Student: The target is a Roadblock/LC7 domain-containing protein from a Polyangiaceae bacterium: MPQIRFFMDDAVCISLWRNVVVTDTAGLLDVNHMKTFEKAFRTVLLTHKEAVGLALLRPGTPVSSSEARAESARFIKDLGPSLVRVAMVIEDKGILATMMRSVIRGLNVVMRNSTLIILANQTEAIRSLLPNIGNVTDPAAAEKEFAQALAEMRAGFRPGAQSTGPNPPAAGG

The starting design is an 80-residue minibinder: QDNFKFKLSKEDKEKVRKTRRDIVKKDKEEATVNIEGVDITFTIKAGSKKKGKPKFKASAKVENERELFILRAVYDVLQE

Co-folded model of the target and the binder:
Amino acid sequence: MPQIRFFMDDAVCISLWRNVVVTDTAGLLDVNHMKTFEKAFRTVLLTHKEAVGLALLRPGTPVSSSEARAESARFIKDLGPSLVRVAMVIEDKGILATMMRSVIRGLNVVMRNSTLIILANQTEAIRSLLPNIGNVTDPAAAEKEFAQALAEMRAGFRPGAQSTGPNPPAAGG
Amino acid sequence: QDNFKFKLSKEDKEKVRKTRRDIVKKDKEEATVNIEGVDITFTIKAGSKKKGKPKFKASAKVENERELFILRAVYDVLQE
Repeated sequence: MPQIRFFMDDAVCISLWRNVVVTDTAGLLDVNHMKTFEKAFRTVLLTHKEAVGLALLRPGTPVSSSEARAESARFIKDLGPSLVRVAMVIEDKGILATMMRSVIRGLNVVMRNSTLIILANQTEAIRSLLPNIGNVTDPAAAEKEFAQALAEMRAGFRPGAQSTGPNPPAAGG
Repeated sequence: QDNFKFKLSKEDKEKVRKTRRDIVKKDKEEATVNIEGVDITFTIKAGSKKKGKPKFKASAKVENERELFILRAVYDVLQE
């Protein structure tokens, strides 16, 4: 099944590929974004036993609001074992990256789990998720397919492109 | 691009609700309904009839984006 665009606004693009929810974030995430992330995971779970996430945080992405972080902790705990792992890649190299790592580690402490993991780059994140994507017949082919789907998703998300107005308030767009 | 959403017609919503009611009334374990060309099977969770509020699962063979979002929309109605 090819990748499916689930949601896109100026801050984030959410796509589905197999049992993976991919988020490509470039702006401030709020509570409604986290509710949309939950909907994406629950949509994947309609057709898969388990879901995983790949979260890419583009350079300059601000730390999400405290309300959004609380909402993410809530839905991750609610999904429980159905959400096996969210591999996160922080592409910023500066102080934002340091702050983001601290926030993510704090979330795992609050949730008392290690669902959120931080990987150094996209390739390592993809590889970390391969055991959980359900096709073990040819892992090298699956890695290549995942990388290709991800490249297509990212090419289609160009935040800061000209726009005549904002997306609808609750869902973005 | 904006949010992808699929909105069921009132007719399709009622078709889902009727199928759900029929499973309970006729003491079935499952039934299949066709919504917008997608065959969706509703399955009642074991034991939930006796609790007074039956719980349901929905499944379908999904091959594309449209079919996935139809299943999602139907599932939301089924859980009402």

How does it sit?

Tutor: Its second helix lies against the target's helical residues K39, T43 and L46 and strand residues I4 and F6. From the binder's loops, N3 meets target F7 and V62 meets target T47. Every structure and outcome here is a computed prediction, not a measurement. This design is our initial reference.

Student: What about N64→D + L71→I? Loop residue N64 grazes target I4, and helical L71 rests on target L46.

Tutor: Predicted binding is much weaker, with no reliable pose. Isoleucine branches near the backbone and may suit the helix less, but the new charge could also be responsible.

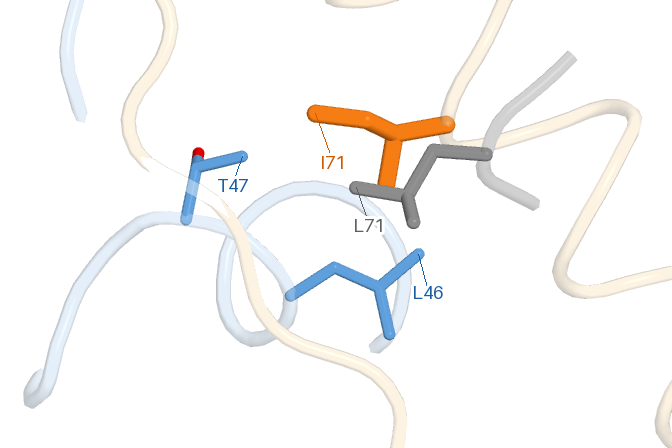
L71→I near target L46 and T47, with the old side chain gray, the new one orange and target residues blue. Here and below, any dashes link polar atoms that lie close in one sampled model; the text follows the consensus of the predictions, so the two can differ.

Student: And F69→G, in the second helix, where the ring contacts target I4 and F6?

Tutor: It is predicted to weaken binding greatly, leaving the placement uncertain. Glycine probably both removes hydrophobic cover and loosens the helix.

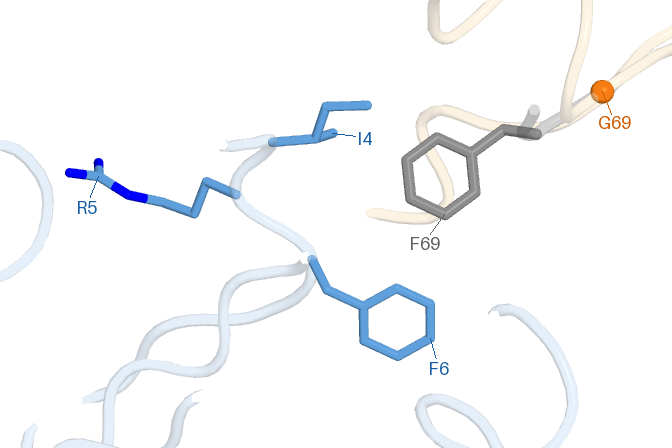
F69→G beside target I4, R5 and F6.

Student: In that helix, E65 touches target I4 and Y75 touches target L46. What does E65→M + Y75→W do?

Tutor: The variant is far inferior by the score. Both side chains become more hydrophobic, but without a dependable pose, neither can be singled out.

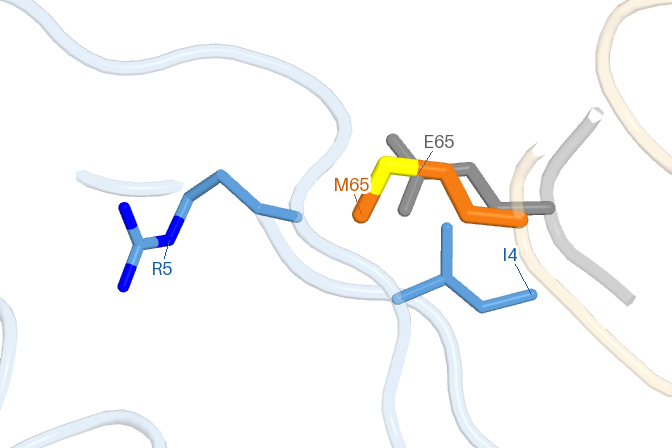
E65→M near target I4 and R5.

Student: How about V62→K + Y75→F? V62 sits against target T47, and Y75 against target L46.

Tutor: Predicted binding is again much weaker, with no clear arrangement. A long, charged lysine may fit poorly in valine's place, though the lost tyrosine hydroxyl could matter too.

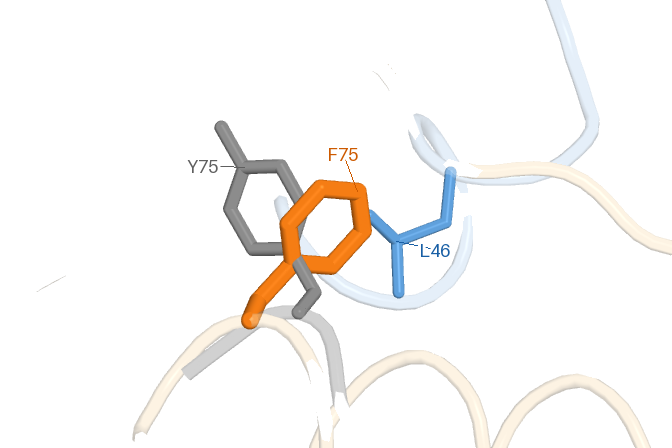
Y75→F by target L46, overlaid on the earlier pose.

Student: What of D2→Y + A58→P? D2, in the N-terminal loop, brushes target M8, and strand residue A58 brushes target L46.

Tutor: Predicted binding is stronger, and this becomes the reference. Y2 contacts target F6, F7 and T36, hydrogen bonding to T36, while P58 still only skims L46. Binder Q1 and N3 gain hydrogen bonds to the backbone of target M8 and R5. The tyrosine plausibly anchors the loop along the strand, though proline may contribute.

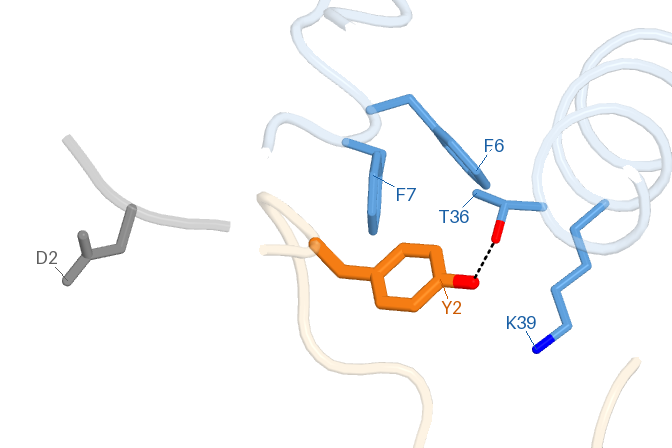
D2→Y among target F6, F7, T36 and K39, with the old binder overlaid on the new pose.

Student: And Q1→D + Y2→D + F4→P? Q1 has that backbone bond to target M8, Y2 meets target F6, F7 and T36, and F4 touches target F6.

Tutor: Together they are predicted to weaken binding. The pose moves, all three positions disengage, and binder N3 loses its backbone bonds to the target. Removing two rings, and an amide hydrogen at position 4, probably undermines pairing with the strand.

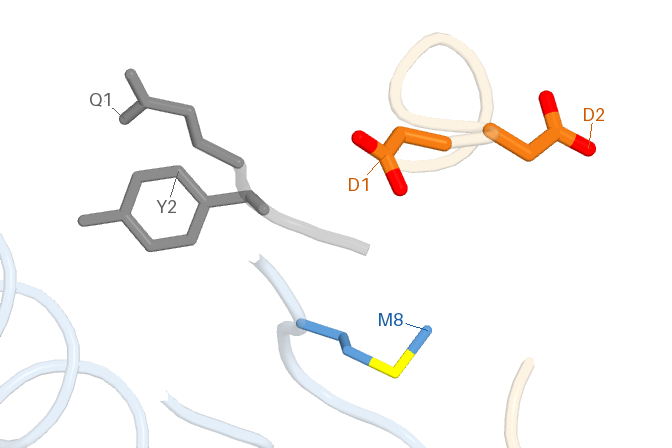
Y2→D and Q1→D near target M8, with the old binder overlaid on the new pose.

Student: What happens with E63→P + R72→H? Loop residue E63 grazes target M1. Helical R72 contacts target T43 and L46, and hydrogen bonds to T43 and the K39 backbone.

Tutor: Predicted binding is far weaker, and no convincing pose emerges. Proline may distort the loop, or histidine's ring may fit badly against the target helix.

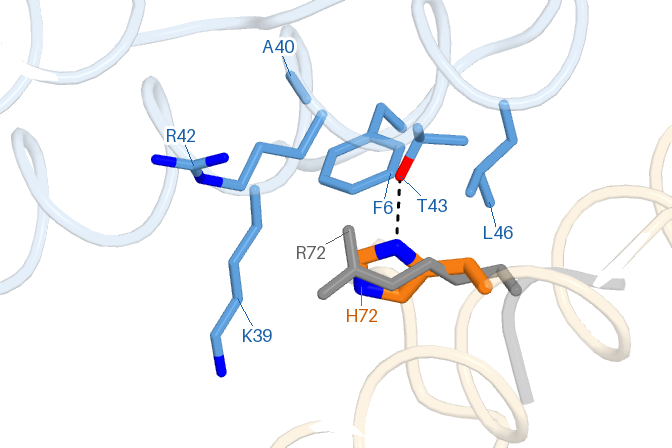
R72→H near target K39, T43 and L46.

Student: And E11→K + R72→A? E11, in the first helix, has no lasting target contact, while R72 makes those hydrogen bonds.

Tutor: This is superior by the score and becomes the reference. K11 stays off the target, and A72 only skims target T43 and L46. The N-terminal loop readjusts: Y2 takes over Q1's backbone bond to target M8 and gains R5, but leaves F6 and T36. Arginine's bonds appear dispensable, though neither mutation can be credited alone.

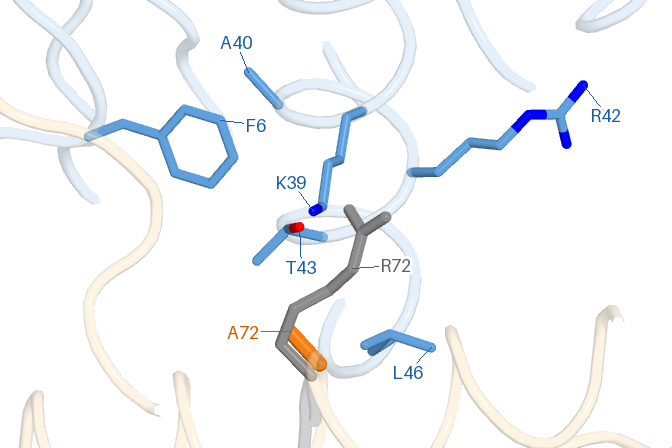
R72→A facing target K39, T43 and L46.

Student: What about N3→F + E36→L? N3 leans on target F7, and E36 is a loop residue with no regular target contact.

Tutor: Predicted binding is weaker. F3 spreads over target R5 through M8 and forms a backbone bond with F6, while L36 stays away. However, binder Q1 loses target D9, and Y2 loses R5 and its M8 bond. The ring may gain its contacts at its neighbours' expense.

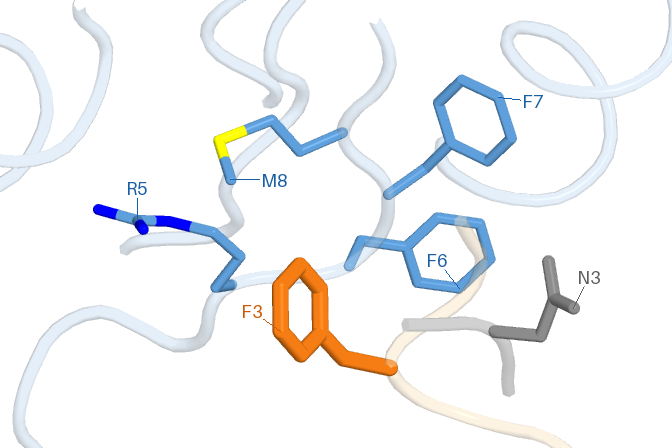
N3→F along target R5, F6, F7 and M8.

Student: How does Q1→I + N3→Q + F69→I fare? Q1 touches target D9, N3 target F7, and F69 target I4 and F6.

Tutor: The combination is predicted to strengthen binding and is carried forward. I1 contacts target F7 and D9, Q3 keeps F7, and I69 lets go of the target. Meanwhile, binder Y2 regains target F6 and binder F4 reaches target I4. The loop seems to take over the patch F69 covered, so that ring is replaceable here, despite the glycine result.

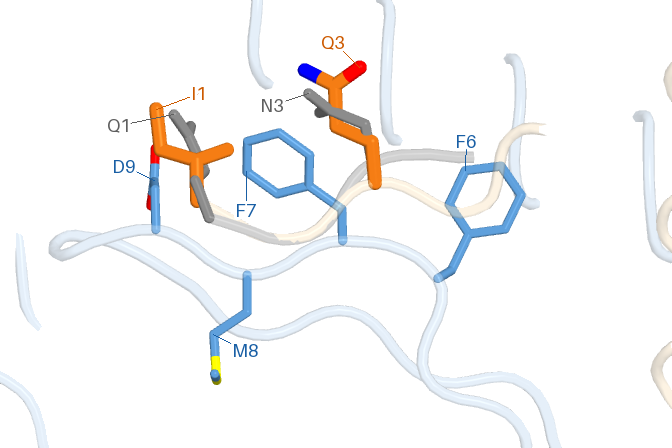
Q1→I and N3→Q beside target F6, F7, M8 and D9.

Student: And Y2→Q + A72→Q? Y2 lies along target R5, F6 and F7 with its backbone bond to M8, and A72 brushes target T43 and L46.

Tutor: It is far inferior by the score, with no trustworthy pose. Losing the aromatic anchor is a plausible cause, but the glutamine at 72 may share the blame.

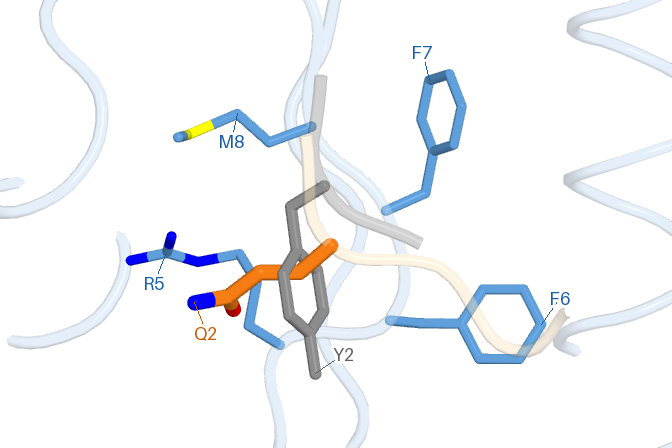
Y2→Q by target R5, F6, F7 and M8.

Student: What about V38→L, in the binder's second strand, with no stable target contact?

Tutor: Predicted binding is much weaker. L38 also stays off the target, yet the pose changes. Binder I1 and Y2 lose contacts, and binder K55 approaches the like-charged target R42. Leucine, larger and less suited to strands, may disturb the binder's own fold.

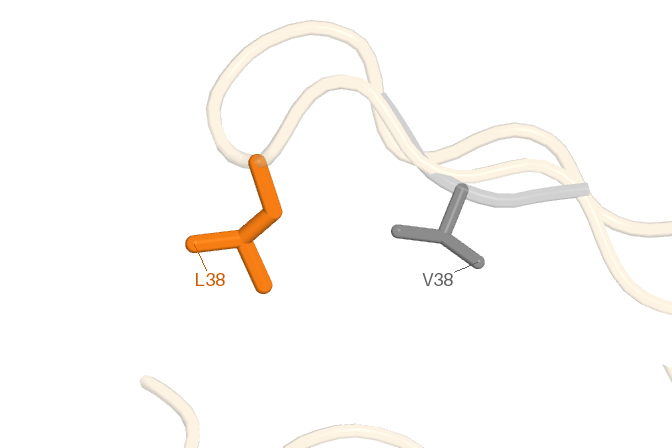
V38→L, with the old binder overlaid on the new pose and no target residue near enough to draw.

Student: And E65→Q + A72→K? E65 rests on target I4, and A72 lightly meets target T43 and L46.

Tutor: Predicted binding is essentially unchanged, so the reference stays. Q65 keeps I4 and K72 contacts target F6 and T43, but binder D76 loses a salt bridge with target K39. Gains and losses may cancel, and a long side chain can apparently fit at 72.

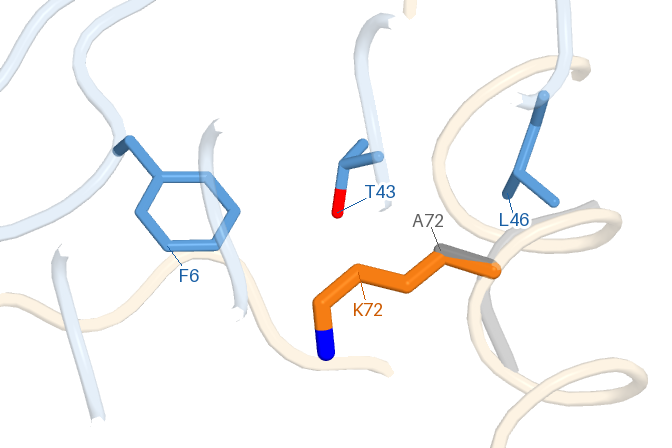
A72→K near target F6, T43 and L46.

Student: What does I1→Y + A72→L do? I1 sits on target F7 and D9, and A72 grazes target T43 and L46.

Tutor: It is predicted to weaken binding sharply, and the placement becomes unreliable. Either the ring or the branched leucine might crowd the interface, but no contacts settle which.

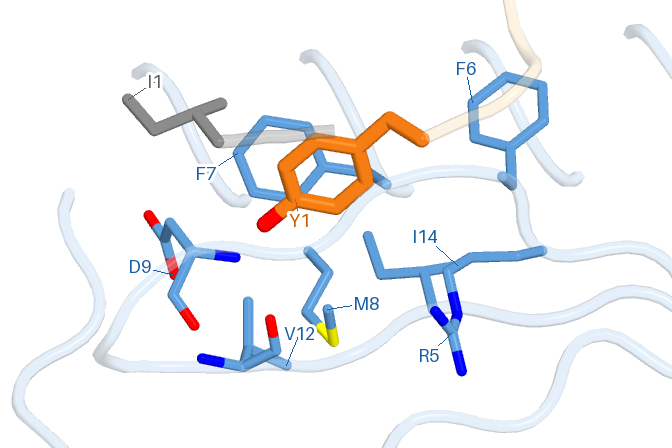
I1→Y near target F7, M8 and D9, overlaid on the earlier pose.

Student: How about Y75→D, where the ring lies against target L46?

Tutor: Predicted binding is stronger, giving a new reference. D75 still touches L46, and binder Y2 loses target F7, so the contacts don't explain the gain. A small acid may suit the nearby positive charges of target K39 and R42, though no new salt bridge appears.

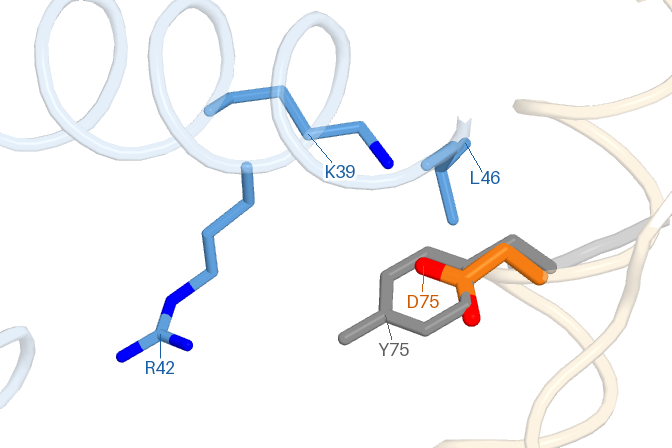
Y75→D near target K39, R42 and L46.

Student: And A72→R + D75→Y? A72 skims target K39, T43 and L46, and D75 touches L46.

Tutor: Restoring these starting residues makes predicted binding far weaker. R72 hydrogen bonds to target T43, and both residues contact L46. But binder P58 loses L46, and D76 loses its salt bridge with target K39. The two bulky side chains may push other contacts apart.

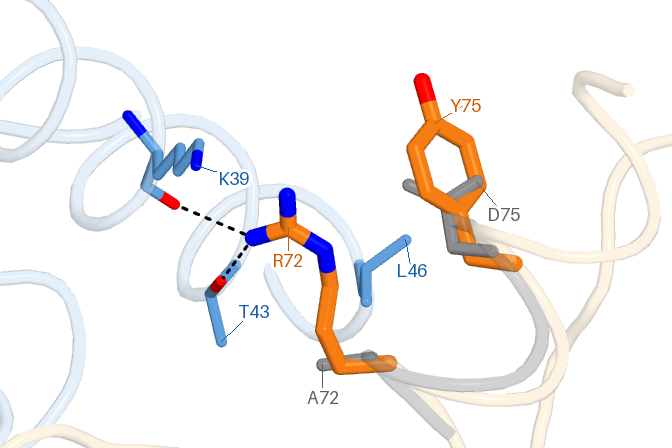
A72→R and D75→Y beside target K39, T43 and L46.

Student: Which design is best overall?

Tutor: The Y75→D variant, which carries Q1→I + D2→Y + N3→Q + E11→K + A58→P + F69→I + R72→A + Y75→D. It is far superior to the start by the score, and its interface is confidently predicted: IYQFKFKLSKKDKEKVRKTRRDIVKKDKEEATVNIEGVDITFTIKAGSKKKGKPKFKPSAKVENERELIILAAVDDVLQE

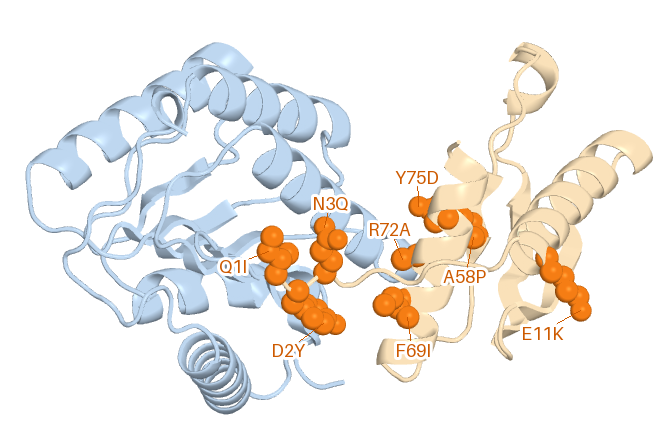
The final complex, with the target pale blue, the binder pale orange and side chains that differ from the start as orange spheres.

Student: So what does this target want?

Tutor: The predictions favor an N-terminal loop paired with the target's strand. Binder Y2 and F4 supply aromatic rings and backbone bonds to target M8 and F6, while aliphatic I1 and polar Q3 cover target F7.

Along the target's helix, they favor modest nonpolar side chains: binder P58 and L71 on L46, L68 on T43, and V62 on T47. Binder E65 meets target I4. Alanine serves at 72, and acids suit 75 and 76, with D76 pairing with target K39.

They disfavor glycine at 69, leucine at 38, stripping the N-terminal rings, and arginine at 72 together with tyrosine at 75. Since most mutations come in groups, many of these individual preferences remain inferences.